# Redesigning a nanobody against an SDR family oxidoreductase

The target is an SDR family oxidoreductase.

Target sequence: MDISEGPLSLKDKTAVVTGAGAGIGQAIAQLFAQAGAKVVVADINADAAESVAHAIREAGGKAVAAAADVSQDVQVAAMLDRAISEFGSLDVLVNNAAIFPKKPFLEVDAAFWDKLHSVNLRGTFLCLREAIRRMQAQGTGGAIVNISSVSSMQAVVYHNATYNASKAGVNSLTKTTALEFAADGIRVNAVLPGGVLTAGAKAAGSNIELKGPIMGPGRIPLGKMGDPEDIAMAALFFASPASRLITGQLLAVDGGFQVS

Starting nanobody, numbered sequentially along the chain: EVQLVESGGGLVQPGGSLTLSCAASGFTSSNYIAAWYRQAPGKKRELVAYILDDGSTNYMDSVKGRFTISRDNAKNSVYLQMNSLRAEDTAVYYCAKRDTSTIRRPGDPPLYWGQGTLVTVSS

A model of the two together, with the target as the first chain:
Amino acid sequence: MDISEGPLSLKDKTAVVTGAGAGIGQAIAQLFAQAGAKVVVADINADAAESVAHAIREAGGKAVAAAADVSQDVQVAAMLDRAISEFGSLDVLVNNAAIFPKKPFLEVDAAFWDKLHSVNLRGTFLCLREAIRRMQAQGTGGAIVNISSVSSMQAVVYHNATYNASKAGVNSLTKTTALEFAADGIRVNAVLPGGVLTAGAKAAGSNIELKGPIMGPGRIPLGKMGDPEDIAMAALFFASPASRLITGQLLAVDGGFQVS
Amino acid sequence: EVQLVESGGGLVQPGGSLTLSCAASGFTSSNYIAAWYRQAPGKKRELVAYILDDGSTNYMDSVKGRFTISRDNAKNSVYLQMNSLRAEDTAVYYCAKRDTSTIRRPGDPPLYWGQGTLVTVSS
């Protein structure tokens, strides 16, 4: 199957994917390259970003790595400028970079709150603002996909208040920027993953023991946790011409979790 | 009515320099994005350089270090300084501008364009 030859095609488009060195972001970057995009693989971990970009090139795609901390204005601008200087355009942005440490609500201090929001919420804001500026300079429209979470809509994991608030903010930014920039031909949508099994990423710094209603029997009606590729396909749909009349939407990709 | 007029094109030898100018009339905003594009014969139009509403600039790798975009808001003008010109820089050059201080209405053009100015680099 050649997805670069149909309505999901990103042929001749340049995409920037943040947090693309692992997990969901890596799956998105790889799928977008397979769909014909030229991909900037952005991650705070330079080696991880280069490993993914190299793998894309070995598979016959076009990619470069960009080391970027999305909480830093200058690094966000440089990352997005890289797309234009290397590949000639910025057409798609995927805001996937995030951190998700858990902490009991009464133990959350300002430093913990600020750090998480600096990446998840302010980082998404910075990338949105700077991408829109560049898409406006091009005059060719664009597509932006924000990776949010079902936790932005339902509180189903204990000790997750700071993260949930940040992702609810991402949902609001999605709707607001979709409205404000529709006349520029810029669409902005969000994918809300449920539980997703990523290779190795859970062990590296996440709590492998999730607590809360998310662990209840029957909570995933389709019967299993998602894979990163399930999220990547939804992101591709929103990034591609297949969704040309879709903007401002929040799409749960959760195996039915939100309706159970 | 917004009009953009490019000037400064011409014939130049490899290694030479030119300055392109883009003068606007009917464009009153001081908060705008401007860009230079070029189109070589038989090729797609490509973005060369831009300057954002906050004054920051960027360039395609093929011209970085050789070309400089700038603007003079008192003269309502945007410039492209082109140094160390090469045969592959031969193209029609277009300027484009976008007001960022107002919300675009449906049907408004995404950018205002000039008619272009030809740059030929040959010996």
């Amino acid at each position: 199957m050649d997805i670069s030859e149909g309505p999901l095609s990103l042929k001749d488009k340049t995409a920037v994917v943040t947090g693309a060195g692992a997990g969901i972001g890596q799956a998105i970057a790889q799928l977008f390259a397979q769909a014909g995009a030229k991909v900037v693989v952005a991650d705070i971990n330079a080696d991880a970003a280069e490993s993914v970009a190299h793998a894309i090139r070995e598979a016959g795609g076009k990619a470069v790595a960009a080391a970027a901390d999305v909480s830093q204005d200058v690094q966000v601008a440089a990352m997005l400028d890289r797309a234009i200087s290397e590949f000639g355009s910025l057409d798609v942005l995927v805001n996937n970079a995030a951190i998700f440490p858990k902490k009991p609500f009464l133990e959350v201090d300002a430093a913990f709150w600020d750090k998480l929001h600096s990446v998840n919420l302010r980082g998404t804001f910075l990338c949105l603002r700077e991408a829109i500026r560049r898409m406006q300079a091009q005059g060719t429209g664009g597509a932006i996909v924000n990776i949010s979470s079902v936790s932005s809509m339902q509180a189903v994991v204990y000790h997750n208040a700071t993260y949930n608030a940040s992702k609810a903010g991402v949902n609001s930014l999605t709707k607001t920027t979709a409205l404000e920039f529709a006349a520029d031909g810029i669409r902005v949508n969000a994918v809300l993953p449920g539980g997703v099994l990523t290779a190795g990423a859970k062990a590296a710094g996440s709590n492998i023991e999730l607590k809360g209603p998310i662990m209840g029997p029957g909570r995933i009606p389709l019967g299993k946790m998602g894979d990163p590729e399930d999220i990547a396909m939804a992101a591709l749909f929103f990034a591609s011409p297949a969704s040309r009349l879709i903007t401002g939407q929040l799409l749960a990709v959760d195996g039915g979790f939100q309706v159970s | 009515e917004v009009q953009l007029v490019e000037s400064g094109g011409g014939l130049v030898q490899p290694g030479g320099s030119l300055t392109l100018s883009c003068a606007a009339s009917g464009f009153t905003s001081s908060n705008y994005i401007a860009a230079w594009y070029r189109q070589a014969p038989g090729k797609k139009r490509e973005l060369v350089a831009y300057i954002l509403d906050d004054g920051s600039t960027n360039y395609m790798d093929s011209v970085k270090g050789r070309f400089t975009i700038s603007r003079d808001n008192a003269k309502n003008s945007v410039y492209l300084q082109m140094n160390s010109l090469r045969a592959e820089d031969t193209a029609v050059y277009y300027c484009a501008k976008r007001d960022t201080s107002t919300i675009r209405r449906p049907g408004d053009p995404p950018l205002y364009w000039g008619q272009g100015t030809l740059v030929t680099v040959s010996s």

All structures and outcomes here are computed rather than measured, and real binding may differ.

## 1. N58F and P110K

With N58F in CDR2 and P110K in CDR3, predicted affinity stands above that of the starting design. The binder's Asn58 lies against target Asp81 and hydrogen-bonds to its backbone. Phe58 gives up that bond but spreads across Asp81, Ile84 and Ser85, a helical surface where the isoleucine offers a natural partner for a nonpolar ring. Lys110 keeps the proline's contact with target Gly139 and also reaches Asp184.

Some framework contacts go: binder Tyr37 loses its hydrogen bond to the backbone of target Gln138, and binder Asp61 lets go of target Ser85. The new packing seems to outweigh these losses, though this variant cannot divide the credit. Both changes are carried forward.

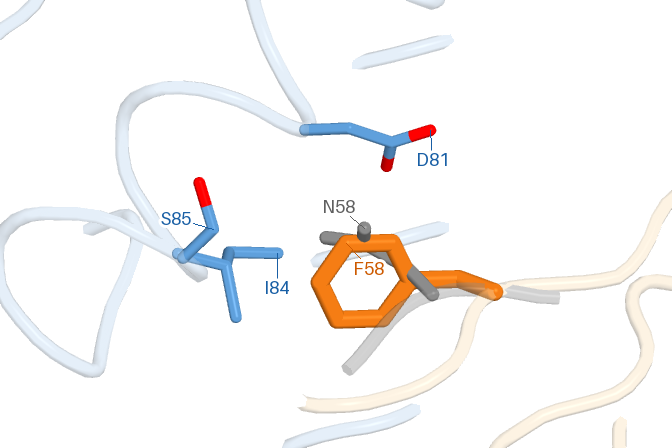
N58F beside target Asp81, Ile84 and Ser85, with the old side chain in gray, the new one in orange and the target's residues in blue. Only one of the repeated predictions is pictured each time, with dashes for its possible hydrogen bonds; only those that persist from model to model count as bonds in the text.

## 2. T102R and I103P

Set against the best design so far, the variant with T102R and I103P in CDR3 is predicted to bind better. Neither threonine nor arginine at 102 has a lasting contact with the target. Ile103 rests on target Glu180, which the proline only grazes, so the contacts do not explain the gain. Proline restricts the backbone and may help set the loop's shape, but that is conjecture. Both changes are kept.

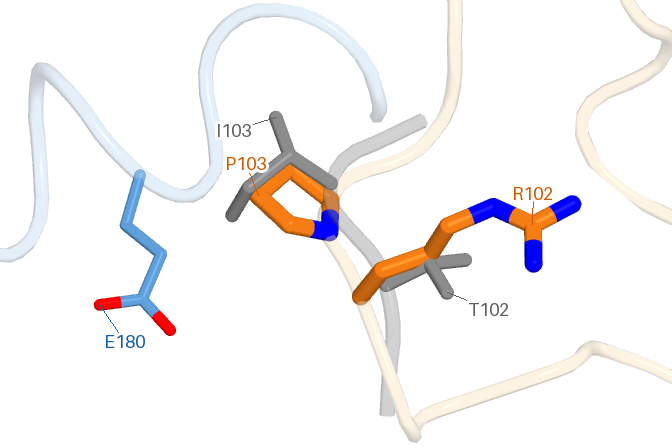
I103P and T102R, shown with target Glu180.

## 3. P103R and R104Y

Together, P103R and R104Y in CDR3 strongly disfavor binding in the prediction. Beforehand, binder Pro103 just brushes target Glu180, while Arg104 sits against target Ala183 and hydrogen-bonds to its backbone. The variant cannot be placed reliably on the target, so there are no new contacts to read. It may suffer from a looser loop, from the loss of arginine's long hydrogen-bond donor at 104, or from both. Neither change is kept.

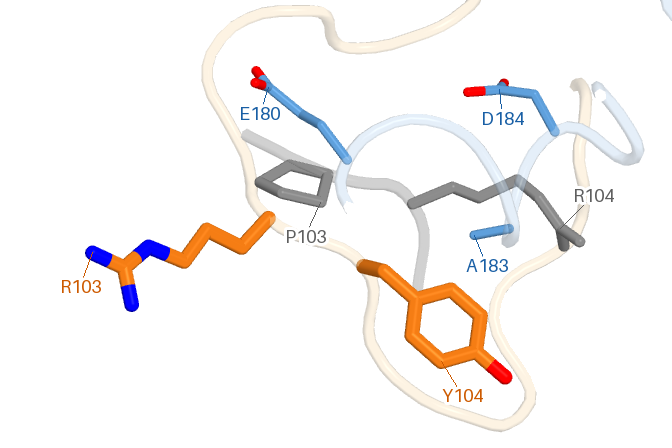
R104Y and P103R, with target Glu180, Ala183 and Asp184.

## 4. F58A

In silico, F58A in CDR2 should lower affinity sharply. Binder Phe58 covers target Asp81, Ile84 and Ser85, whereas alanine reaches only Asp81. Other contacts appear: binder Leu47 meets target Ile84, binder Tyr50 meets target Arg134, and binder Tyr37 recovers its bond to the backbone of target Gln138. They do not make up the difference.

Because this change comes alone, it is good evidence that the ring matters, probably by burying a patch of helix that a methyl group cannot span. Phe58 stays.

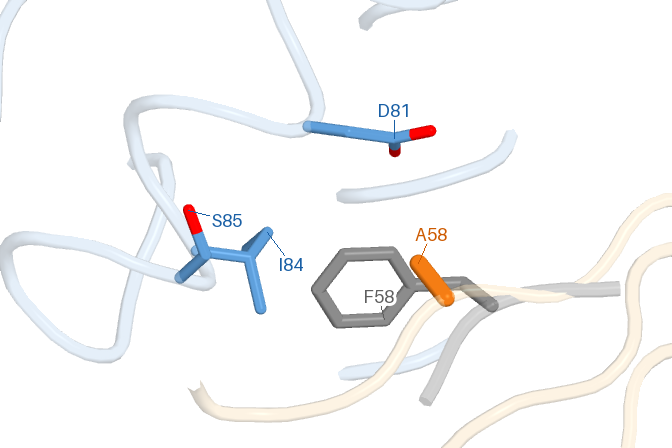
F58A, with target Asp81, Ile84 and Ser85.

## 5. R98Y and K110P

After R98Y and K110P in CDR3, computed affinity falls far below that of the best design so far. Binder Arg98 lies along target Gln136 and forms a salt bridge with Asp184, and binder Lys110 touches target Gly139 and Asp184. The variant has no trustworthy binding geometry. It puts a rigid ring at 98 and restores the original proline at 110, removing positive charge at both sites, so shape and charge cannot be told apart here. Both changes are dropped.

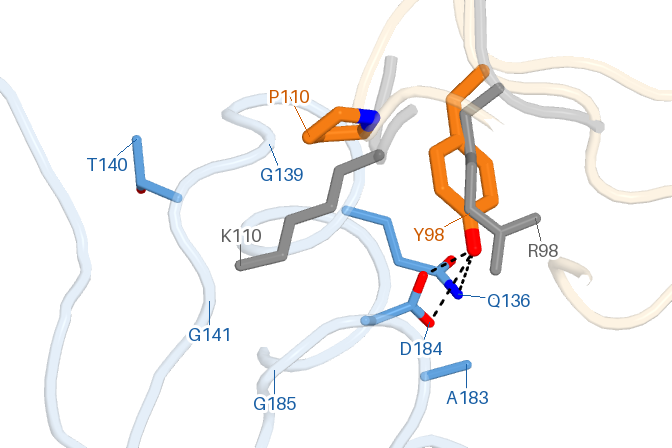
R98Y and K110P, with target residues including Gln136, Gly139 and Asp184.

## 6. S101G and L111F

Compared with the best design so far, the variant carrying S101G and L111F in CDR3 shows far weaker modelled binding. Binder Ser101 has no persistent partner on the target, while Leu111 rests against target Gln138 and Gly139, where a helix gives way to a loop. No convincing complex emerges for the variant. Phenylalanine may fit that turn poorly, or glycine may make CDR3 too flexible. Ser101 and Leu111 remain.

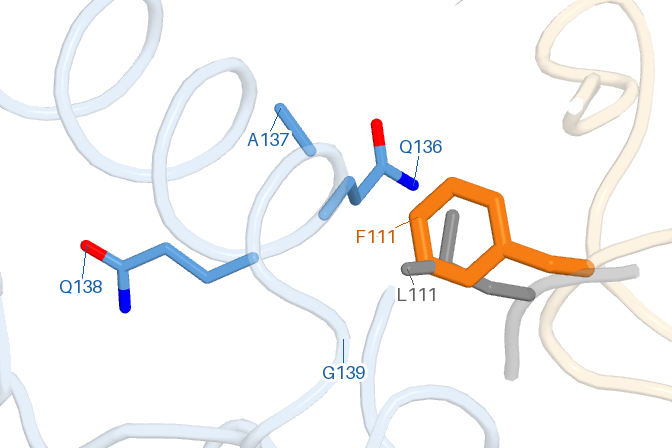
L111F, with target Gln136, Ala137, Gln138 and Gly139.

## 7. D53Q and R98K

D53Q in CDR2, combined with R98K in CDR3, is predicted to work heavily against binding. Both original binder residues form salt bridges: Asp53 with target Arg133, and Arg98 with target Asp184, alongside its contact with Gln136. Glutamine removes the negative charge facing Arg133. Lysine keeps a positive charge but lacks arginine's flat guanidinium group. Either could be costly, and the variant's position on the target is too uncertain to show what happens. Neither is carried forward.

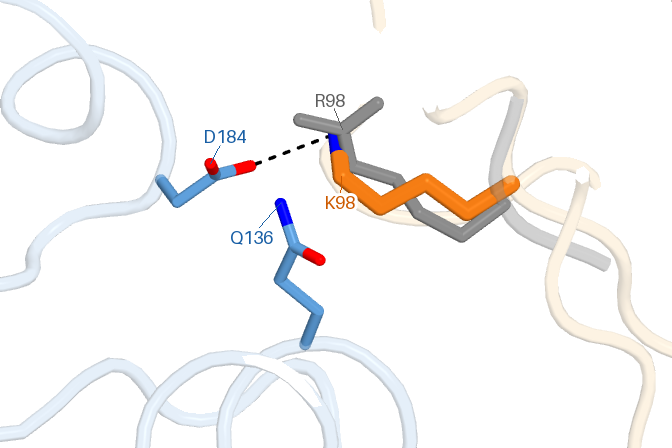
R98K, with target Gln136 and Asp184.

## 8. L52Y

By calculation, L52Y in CDR2 should raise affinity for the target. In the best design so far, binder Leu52 touches only target Arg133. Tyrosine holds that contact and extends to Arg134 and Ala137. An aromatic face is well suited to lying along arginine side chains and over a small alanine, so broader coverage of this helix is the likely source of the gain.

The surroundings adjust. Binder Ile33 picks up target Gln136, while binder Tyr37 loses a hydrogen bond to the backbone of target Ala137. Binder Tyr50 gives up its hydrogen bond to target Asp81 and its contact with Ile84. Tyr52 joins the design.

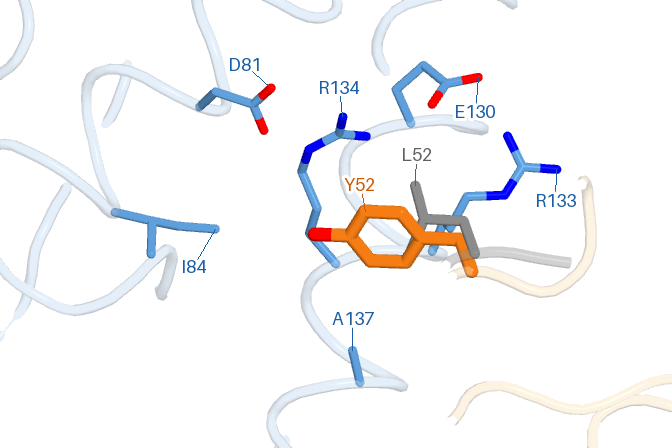
L52Y, with target residues including Arg133, Arg134 and Ala137.

## 9. N31S and R98V

With N31S in CDR1 and R98V in CDR3, expected affinity rises above that of the best design so far. Binder position 31 has no stable contact before or after. At 98, the arginine's salt bridge to target Asp184 gives way to valine packing against target Gln136.

Asp184 still has a partner, because binder Arg104 now forms a salt bridge with it and releases its hydrogen bond to the backbone of target Ala183. Binder Ile33 also leaves target Gln136. A compact residue at 98 appears to be enough when another arginine can meet the charge, although a contribution from Ser31 cannot be excluded. Both changes are kept.

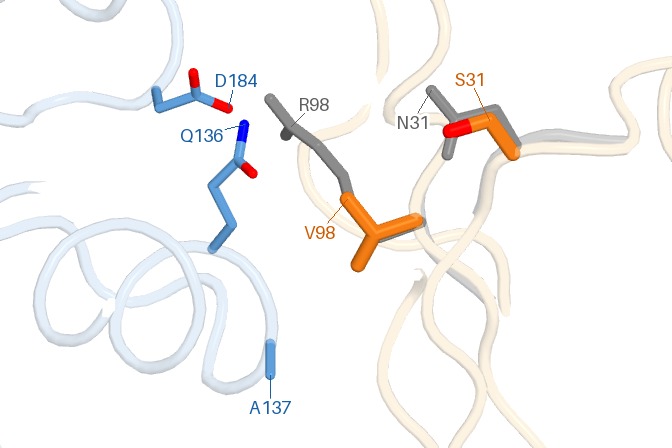
R98V and N31S, with target Gln136, Ala137 and Asp184.

## 10. P103H and K110V

The variant with P103H and K110V in CDR3 is predicted to bind far less well than the best design so far. In that design, binder Pro103 has settled onto target Glu180, and binder Lys110 lies against target Gly139. The variant finds no well-defined way to dock. Histidine lifts the proline's restraint on the loop, and valine is shorter than lysine and uncharged, so either might be responsible. Both are discarded.

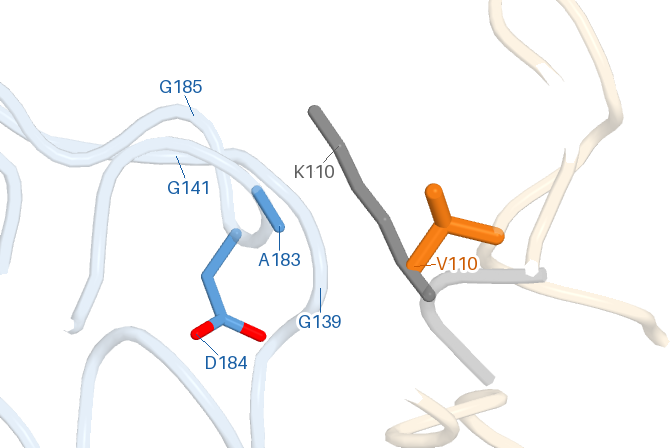
K110V, with target residues including Gly139, Gly141 and Asp184.

## 11. Y50K and F58V

Y50K and F58V within CDR2 strongly disfavor modelled binding. Binder Tyr50 contacts target Ala137, and binder Phe58 spans target Asp81, Ile84 and Ser85. With both rings gone, the prediction gives no dependable arrangement. The result agrees with F58A, which also shrinks position 58, but lysine at 50 may add its own penalty by bringing positive charge near target Arg134. Both aromatics stay.

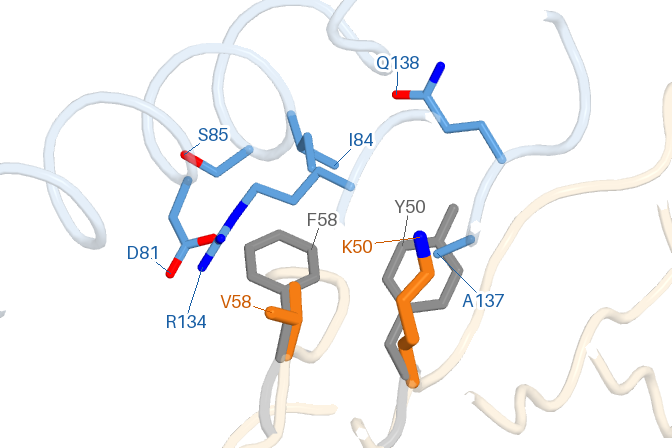
F58V and Y50K laid onto the earlier design's pose, with target residues including Asp81, Ile84, Arg134 and Ala137.

## 12. I33F and P103L

In silico, I33F in CDR1 with P103L in CDR3 should reduce affinity greatly. Binder Ile33 sits against target Arg133 and Ala137, and binder Pro103 against target Glu180. The new complex is too uncertain to interpret. Phenylalanine may crowd a surface already shared with binder Tyr52. Leucine, like arginine and histidine before it, cannot constrain the backbone at 103 as proline does. Neither change is adopted.

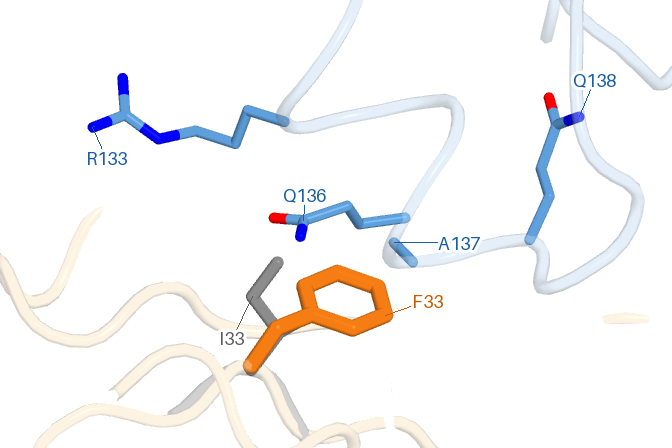
I33F laid onto the earlier design's pose, with target Arg133, Gln136, Ala137 and Gln138.

## 13. R104K and K110H

Predicted affinity after R104K and K110H in CDR3 stands far below that of the best design so far. Binder Arg104 lies against target Ala183 and Asp184 and pairs with the latter's charge, whereas lysine retains only the Ala183 contact. His110 loses the lysine's hold on target Gly139, and the neighboring Leu111 comes away from it too.

Elsewhere, binder Arg102 takes up a salt bridge with target Asp184, binder Val98 reaches target Ala137, and binder Asp54 is no longer close to the like charge of target Glu130. None of this compensates, which suggests that CDR3 needs its close packing as well as a charge partner for Asp184. Arg104 and Lys110 are retained.

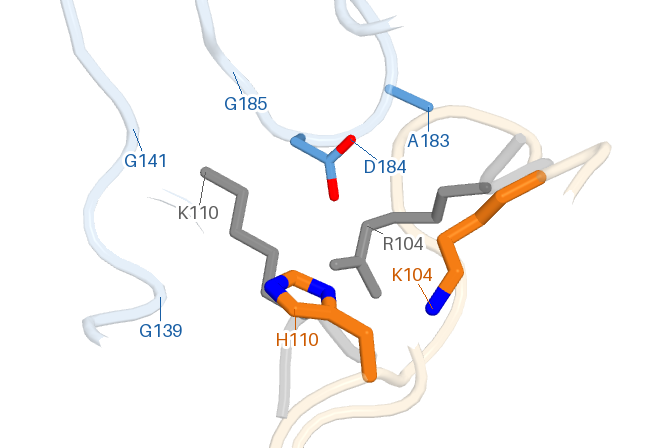
K110H and R104K, with target residues including Gly139, Ala183 and Asp184.

## 14. V98Y

Set against the best design so far, the V98Y variant in CDR3 has far poorer computed binding. Tyrosine keeps the valine's contact with target Gln136 and adds a hydrogen bond to Asp184, while binder Arg104 regains its bond to the backbone of target Ala183. These contacts do not account for the loss. The ring may be awkward to accommodate where a small valine or a flexible arginine fits, which would also agree with the earlier variant containing R98Y. Val98 stays.

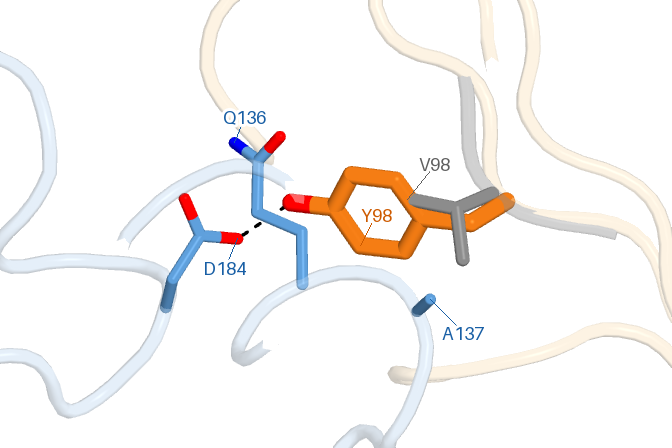
V98Y, with target Gln136, Ala137 and Asp184.

## The final design and what the target wants

The best design overall is variant 9, which carries N31S, L52Y, N58F, R98V, T102R, I103P and P110K. It is predicted to bind far better than the starting nanobody, and its interface is modelled with confidence.

Final sequence: EVQLVESGGGLVQPGGSLTLSCAASGFTSSSYIAAWYRQAPGKKRELVAYIYDDGSTFYMDSVKGRFTISRDNAKNSVYLQMNSLRAEDTAVYYCAKVDTSRPRRPGDPKLYWGQGTLVTVSS

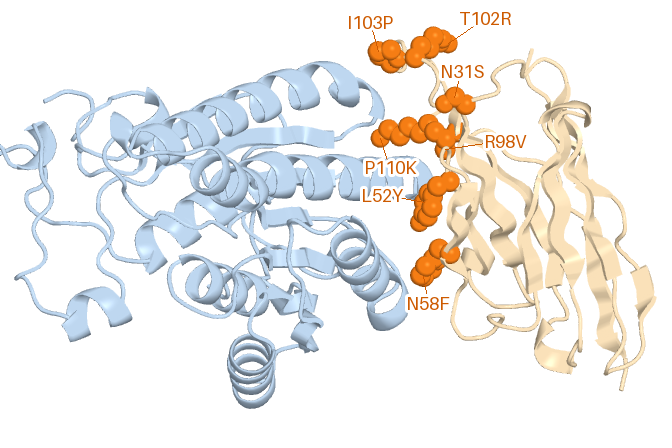
The whole final complex, with the target in pale blue, the binder in pale orange and the side chains that differ from the start as orange spheres.

The predictions favor aromatic rings from CDR2 over the target's helices: Phe58 across target Asp81, Ile84 and Ser85, and Tyr52 across target Arg133, Arg134 and Ala137. Single changes support both. Binder Ile33 and Tyr50 complete the packing around target Ala137. The acidic binder residues Asp53 and Asp54 pair with target Arg133, although Asp54 remains near the like charge of target Glu130.

In CDR3, they favor a compact Val98 against target Gln136, Pro103 on target Glu180, Arg104 paired with target Asp184, and Lys110 and Leu111 against target Gly139. Apart from valine's advantage over tyrosine at 98, these preferences rest on paired changes and are less certain individually.

The clearest things to avoid are a very small side chain at binder position 58 and a tyrosine at 98. Replacing Pro103, Arg104 or Lys110 also looks risky, since every variant that does so has much lower predicted affinity. On this surface, an extra hydrogen bond appears to be worth less than a side chain whose shape fits.